# Mutants of a minibinder against pyrophosphatase PpaX

The target was pyrophosphatase PpaX from an Acidobacteriota bacterium.

Target sequence: MRPFSTFLFDLDGTLIDSEALIMASFRHTMRTHLGAVPPDESWRAGFGTPLRPQLAKFADGPEQVLAMTATYRAHNLEHHDRLVQSFDGIRAVAETLLTQGMRLAIVTSKNRVASERGLRHCELDHLFTVRITSDDVVEHKPKPAPVLAALEALGSAAEETVFIGDSPADCEAGRAAGVSTAAVLWGPFTRERLAPHQPDYWLQTPDQILALAGSKQLE

Starting binder sequence: MTLEEKIEKAKKGFRNAKTEKELLEARNTAMYHMYDMLAAGEPKSKLKEFLEVVFKEGTEALKRLYKKISEFYRDAIEEFLALVRSMLRKM

The predicted pose of the binder on its target:
């Protein structure tokens, strides 16, 4: 019996390597609105959570949050295809999981259209047809609602499910939803930053995801 | 799909939206076409013309529905319209 049959994935930092784009858009936004760029770690600390609350930490009120959001998204949109690619091995892992009959879904804080663009650009769109995005839920990671929405869309039980993510928010959302959690170490967060959030599994490379599916079941 | 067809679809989507989900769908359709035009390398003048319609029609739709929809959807639409305005100012 395989330990997991349902695999939920964060997008940025787990499937697609978007840190360069994210940091470039942050720096551009801060320079544009503040005239200076805060230390990179001040932005990295918030990876995996929605953009607007992250920007609120730097803004001088709600009007500036909206303006900063617009600047960030315009820069992100303009530079996406140049700075974004899938992590090495991710496509092959997803293909293998599907061949083994696993159920896959995206659980992301990104909006639907942007998520679809990233998936298409990285040639992952045909592998991840179930997608829970910021447009699909009112409450976002670290709250469990998007994970629970993914379970419902797939018809999957929490006991058969692992959420694979790169951030504290992923670990917390998965735990709150009652699914197992796997933290990836190829993303922007270190083991030290993720450990307080008590992931059930640690993954060093994408191919190790296959170990969570176990041996191929003969039928 | 031609520029005129994209413009007409945006107009119909925003003008006919009666619920928060219909308004979000109009936003998603407009955002999809914006991304598609950028990916295709469409002339700046065509993108500007499209986005001017999107901004006008989206703003009017948001005002019409503002008190009938939840804050979550108001924020999502406002964020999109701010993006469109930001892009137009760069043109």
């Amino acid at each position: 019996m395989r330990p997991f049959s349902t695999f939920l994935f964060d997008l940025d930092g787990t499937l697609i390597d978007s840190e360069a784009l994210i940091m470039a858009s942050f720096r551009h936004t801060m320079r544009t609105h503040l005239g200076a760029v805060p230390p990179d770690e001040s932005w990295r600390a918030g990876f995996g959570t929605p953009l607007r609350p992250q920007l609120a930490k730097f803004a001088d009120g709600p009007e500036q949050v909206l303006a900063m959001t617009a600047t960030y998204r315009a820069h992100n949109l303009e530079h996406h295809d140049r700075l974004v690619q899938s992590f090495d091995g991710i496509r092959a892992v997803a293909e293998t999981l599907l061949t083994q009959g696993m159920r896959l879904a995206i659980v992301t804080s990104k909006n639907r259209v942007a998520s679809e663009r990233g998936l298409r650009h990285c040639e992952l769109d045909h592998l991840f047809t179930v997608r829970i995005t910021s447009d699909d839920v009112v409450e976002h990671k670290p709250k469990p609602a998007p994970v629970l929405a993914a379970l419902e869309a797939l018809g999957s039980a929490a006991e058969e499910t692992v959420f694979i993510g790169d951030s504290p928010a992923d670990c917390e959302a998965g735990r709150a939803a009652g699914v197992s959690t796997a933290a990836v170490l190829w993303g922007p967060f270190t083991r030290e930053r993720l450990a307080p959030h008590q992931p059930d599994y640690w993954l060093q490379t994408p191919d190790q995801i296959l170990a969570l599916a176990g041996s191929k079941q003969l039928e | 799909m031609t520029l005129e067809e994209k413009i007409e679809k945006a107009k119909k989507g925003f003008r006919n939206a009666k619920t928060e989900k219909e308004l979000l769908e109009a936003r998603n359709t407009a955002m999809y076409h914006m991304y598609d035009m950028l990916a295709a390398g469409e002339p700046k003048s065509k993108l500007k013309e499209f986005l001017e319609v999107v901004f006008k029609e989206g703003t009017e739709a948001l005002k019409r529905l503002y008190k009938k929809i939840s804050e979550f959807y108001r924020d999502a639409i406002e964020e999109f319209l701010a993006l469109v305005r930001s892009m137009l100012r760069k043109m």

All structures and outcomes below were computed rather than measured, and remain unverified predictions.

## N28D

Binding-wise, the N28D mutant was predicted to be impaired relative to its parent, the starting design. N28, on binder helix 2, had rested against target V113, and the mutant could not be placed reliably. A charge beside that hydrophobic valine may have been costly.

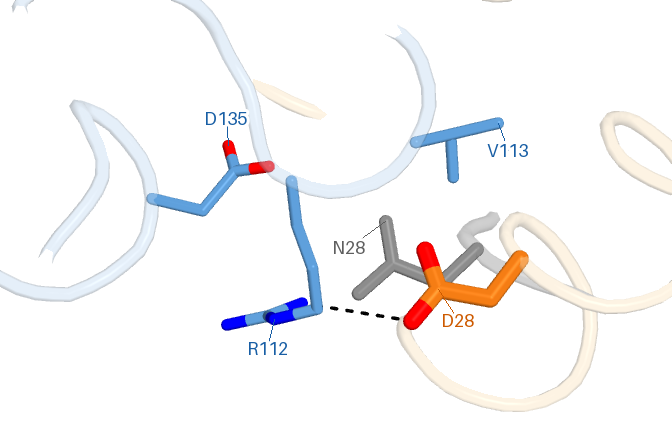
N28D near target R112, V113 and D135, with the old side chain gray, the new one orange and target residues blue. The close-ups each come from a single predicted structure, whose polar contacts are dashed; the text goes by what most predictions agree on, which may be fewer bonds.

## L24F/Y35Q

Entry L24F/Y35Q — predicted effect: strongly unfavorable for binding. On helix 2, L24 had contacted target D135, while Y35 lay across target L77, V113, A114 and R117. No dependable pose emerged. Glutamine probably covered that largely nonpolar patch poorly, though neither mutation was tested alone.

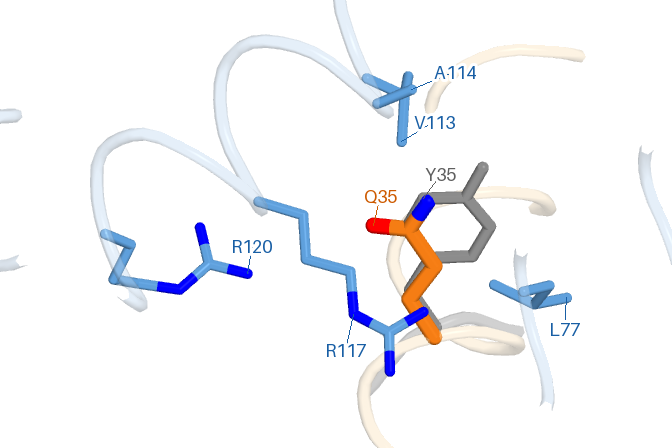
Y35Q with target L77, V113, A114, R117 and R120.

## M31E

Evaluated M31E. This mutant was predicted to bind about as strongly as the parent, which was retained. The helix 2 glutamate kept methionine's contact with target V113 and added a salt bridge to target R73. The cost of desolvating the charge may have cancelled any gain.

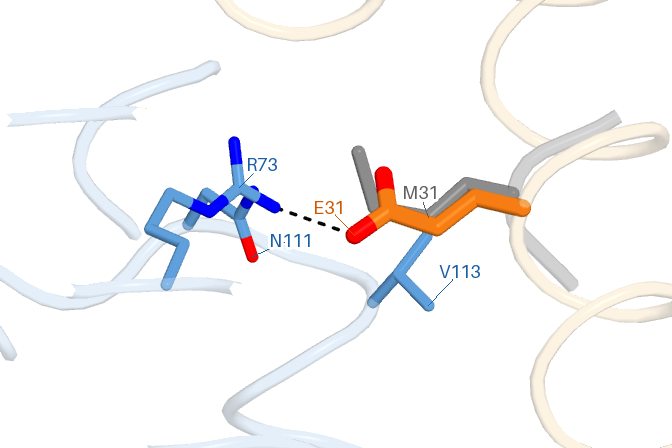
M31E with target R73, N111 and V113.

## L24M/Y32P

Next came L24M/Y32P, which hurt predicted binding. L24 had met target D135, and Y32 had grazed target V113 and R120; the mutant's placement was uncertain. Proline, lacking a backbone NH, may have distorted helix 2, but its effect was not separated from that of L24M.

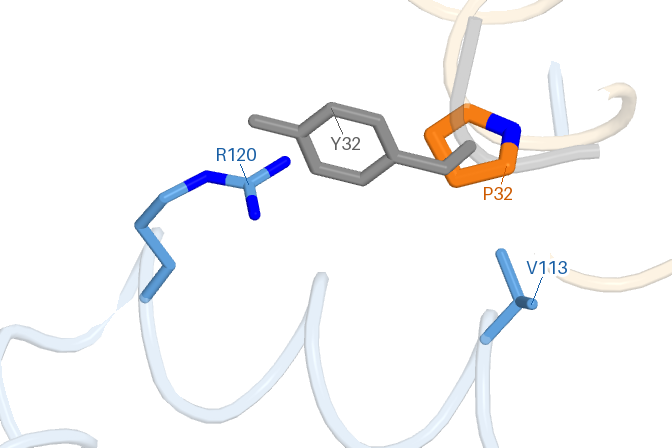
Y32P with target V113 and R120.

## S86W

The binder bearing S86W was predicted to engage the target less tightly than the parent. S86, on helix 4, had only brushed target A70 and A74. Tryptophan gave no trustworthy pose, perhaps because its large ring did not fit against that target helix.

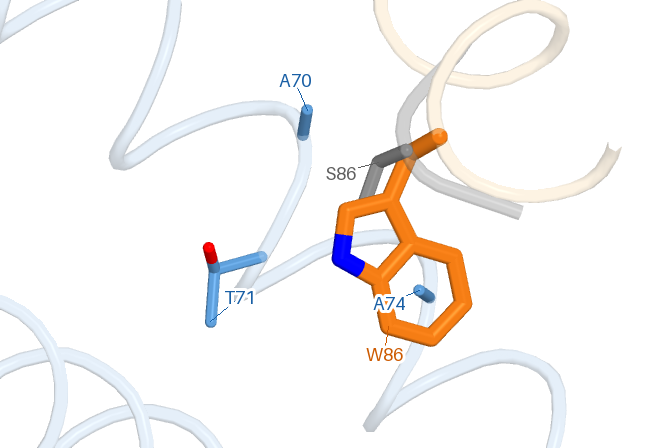
S86W with target A70, T71 and A74.

## L24N

In computed binding, the L24N mutant was impaired. Leucine had leaned on target D135, and with asparagine the binding mode was unresolved. A small polar amide may have been a poor substitute for leucine's packing surface, and it is also less suited to helices.

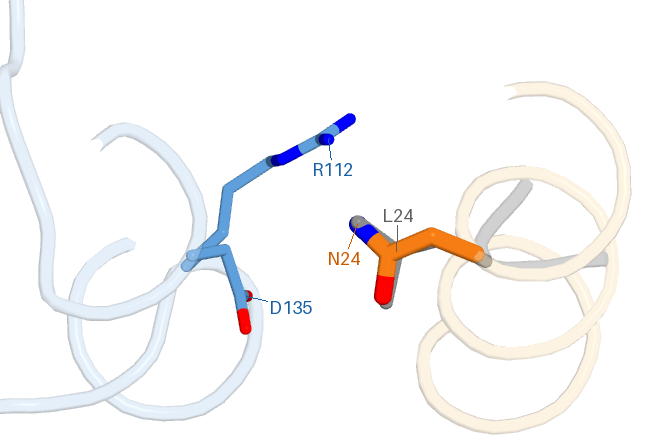
L24N with target R112 and D135.

## S86H

Entry S86H — predicted effect: strongly favorable for binding. Histidine settled against target A70 and T71, where serine had hardly reached the target helix, although binder E79 stopped packing against target R52. A medium-sized ring plausibly filled a gap too wide for serine and too tight for tryptophan. This mutant became the parent.

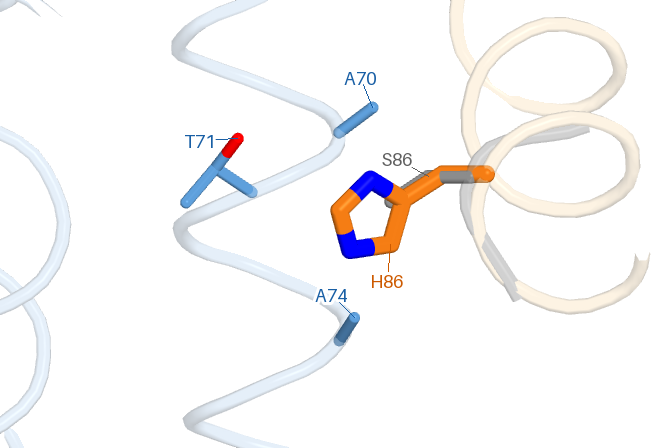
S86H with target A70, T71 and A74.

## E25Y/E79K

Evaluated E25Y/E79K. This mutant was predicted to bind far more weakly than the parent. E25, on helix 2, had skimmed target R112, while E79, on helix 4, had contacted target T69 and paired with target R73. No reliable pose remained. Lysine likely turned attraction into repulsion, though E25Y could also have accounted for the loss.

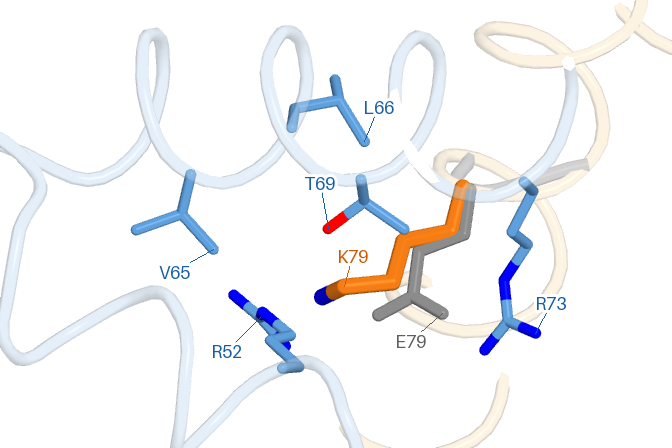
E79K, laid onto the parent's pose, with target R52, V65, L66, T69 and R73.

## E25D/N28E/E79L

As for E25D/N28E/E79L, it greatly hurt predicted binding. The parent's E25 had grazed target R112, N28 had met target V113, and E79 had bridged to target R73. The mutant's orientation was unclear. Leucine could not form that salt bridge, and N28E, like N28D, introduced a charge at a valine-facing position; either may have contributed.

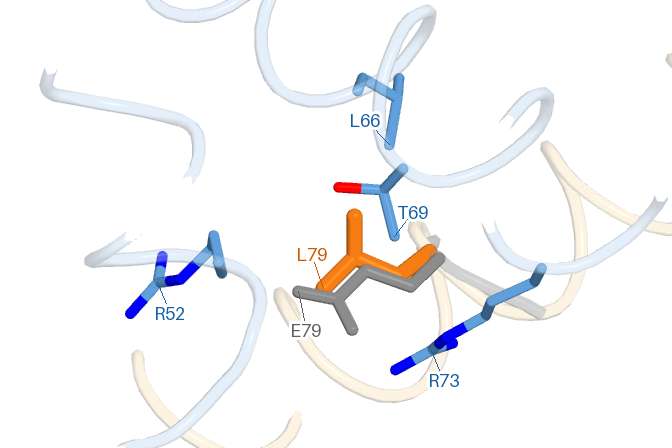
E79L with target R52, L66, T69 and R73.

## E25Y

The binder bearing E25Y alone was predicted to engage the target far less tightly than the parent. Glutamate had lightly touched target R112, whereas tyrosine found no lasting partner, and binder F72 gained contact with target V137. These small changes did not explain so large a drop, although losing negative charge near R112 may have mattered.

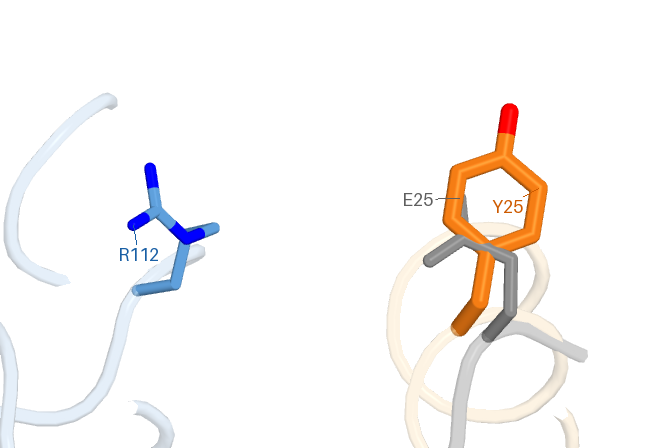
E25Y with target R112.

## K9T/Y32L/H86S

Binding-wise, K9T/Y32L/H86S was predicted to be severely impaired. Position 9, on helix 1, made no persistent target contact either way. Y32 had brushed target V113 and E116, and leucine brushed only V113. Serine 86 reduced histidine's packing against target A70 and T71 to a glancing touch on A70. Given the isolated S86H result, this reversal was the likeliest cause.

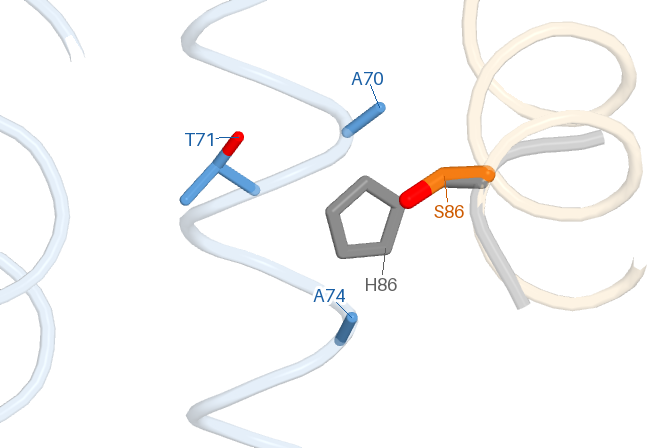
H86S with target A70, T71 and A74.

## L38V/A76K

Entry L38V/A76K — predicted effect: favorable for binding. On helix 2, valine preserved leucine's contact with target L77. On helix 4, A76 had lacked a stable partner, but lysine lay against target D135, formed a salt bridge with it and hydrogen-bonded to the backbone of target S134. Binder F72 picked up target V137, while binder D75 lost its packing against target R52. Lysine's reach and charge offered a plausible explanation, but neither mutation was isolated. Both were carried forward.

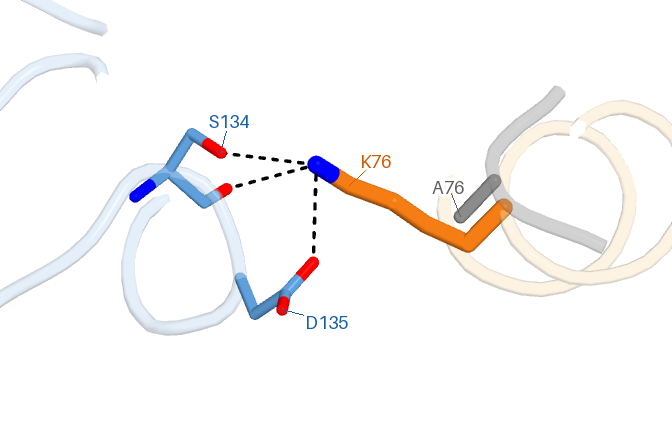
A76K with target S134 and D135.

## Y32D

Evaluated Y32D. Its predicted binding roughly matched the parent's, and it was not kept. Packing against target R120 became a salt bridge, apparently an even trade. Binder M34, Y35 and V38 gained contacts with target L77, H80 and E78, respectively, while binder M87 lost target L77.

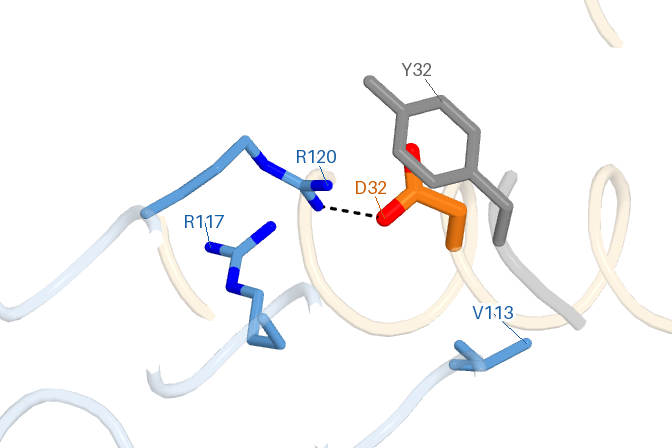
Y32D with target V113, R117 and R120.

## L24Y/D36N

Then came L24Y/D36N, which sharply weakened predicted binding. L24 had only grazed target D135 in this parent, whereas tyrosine pressed against it and formed a hydrogen bond. Position 36, also on helix 2, shifted its faint contact from target R117 to R120, and binder N28 lost target V113. That lost packing, or removing an acid near the arginines, may have outweighed the new bond.

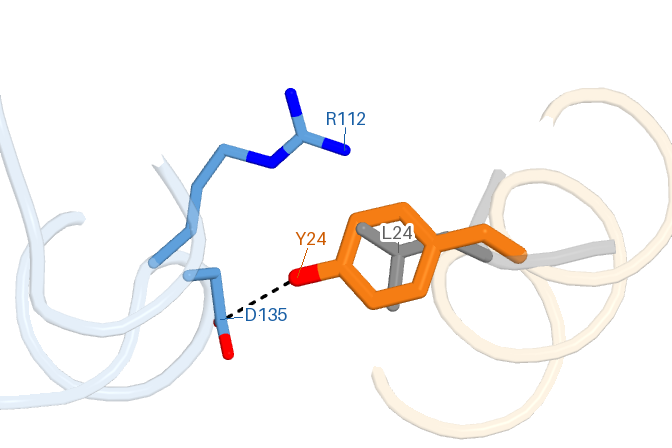
L24Y with target R112 and D135.

## R27Y/E78L/E79R

The binder bearing R27Y/E78L/E79R was predicted to engage the target far less tightly than the parent. R27, on helix 2, had formed a salt bridge with target D135. Binder E78 had brushed target L66, and E79 had contacted target R52, L66 and T69 while pairing with R73. No convincing pose was found, possibly because the charge pairs were removed and an arginine was introduced opposite target arginines.

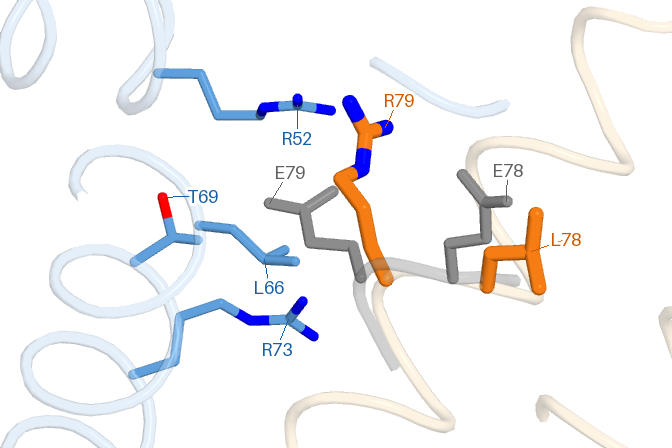
E79R and E78L with target R52, L66, T69 and R73.

## M31L/A39Y/R74K

In modelled binding, M31L/A39Y/R74K was improved. Leucine 31 retained the contact with target V113, and position 74, on helix 4, still had no consistent partner. A39, on helix 2, had scarcely reached target D81 and R117; tyrosine lay against both and hydrogen-bonded to the backbone of target L77, E78, H80 and D81. Binder E79 gained a salt bridge to target R52, and binder M87 lost target L77. Tyrosine's ring and hydroxyl may have driven the gain, though it was not tested alone. This mutant became the parent.

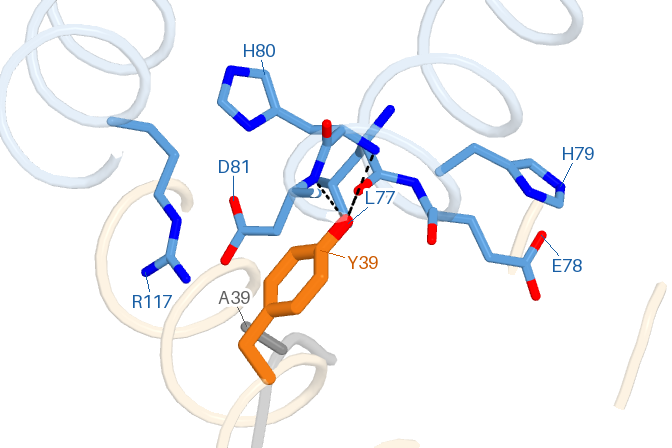
A39Y with target L77, E78, H79, H80, D81 and R117.

## E25D

Entry E25D — predicted effect: about neutral for binding. In this parent, E25 formed a salt bridge with target R112, whereas the shorter aspartate held no regular contact. Taken with E25Y, this suggested that negative charge or modest size mattered more than the bridge itself. The parent was retained.

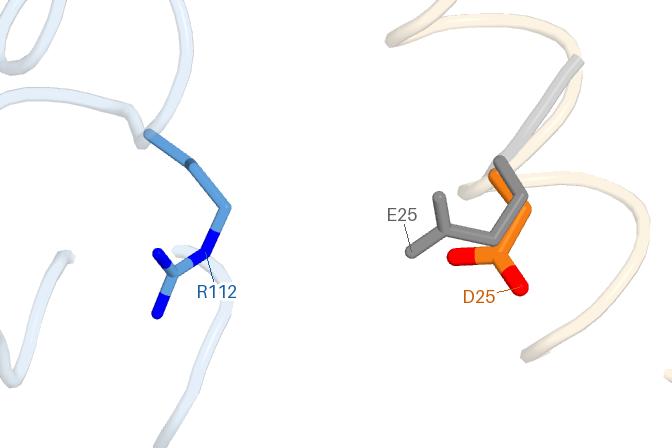
E25D with target R112.

## Final design

The best design combined M31L/L38V/A39Y/R74K/A76K/S86H. It was predicted to bind far better than the starting design, with a confidently modelled interface.

Final binder sequence: MTLEEKIEKAKKGFRNAKTEKELLEARNTALYHMYDMVYAGEPKSKLKEFLEVVFKEGTEALKRLYKKISEFYKDKIEEFLALVRHMLRKM

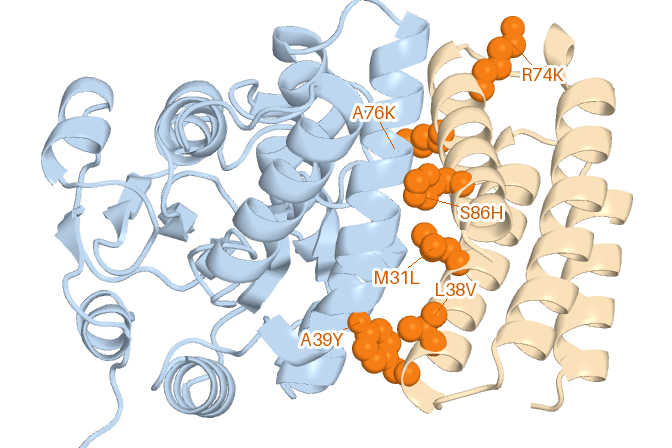
The final complex, with the target pale blue, the binder pale orange and side chains that differ from the start as orange spheres.

## What this target wants from a binder

On binder helix 4, the predictions favored histidine at 86 against target A70 and T71, the clearest individual gain. They also favored designs with an acid at 79 facing target R52 and R73, and lysine at 76 reaching target D135, although those positions changed only in combinations.

On helix 2, favored designs covered target L77 and V113 with N28, L31, M34, Y35 and V38, and reached the target backbone with Y39. They kept L24 and R27 beside target D135 and an acid at 25 near target R112. Positions 31 and 32 tolerated acids that found target arginines.

The predictions disfavored asparagine at 24, tyrosine at 25, aspartate at 28, and tryptophan or serine at 86. With less certainty, combined mutations argued against aromatic residues at 24, proline within helix 2, glutamine at 35, and basic or nonpolar replacements for E79.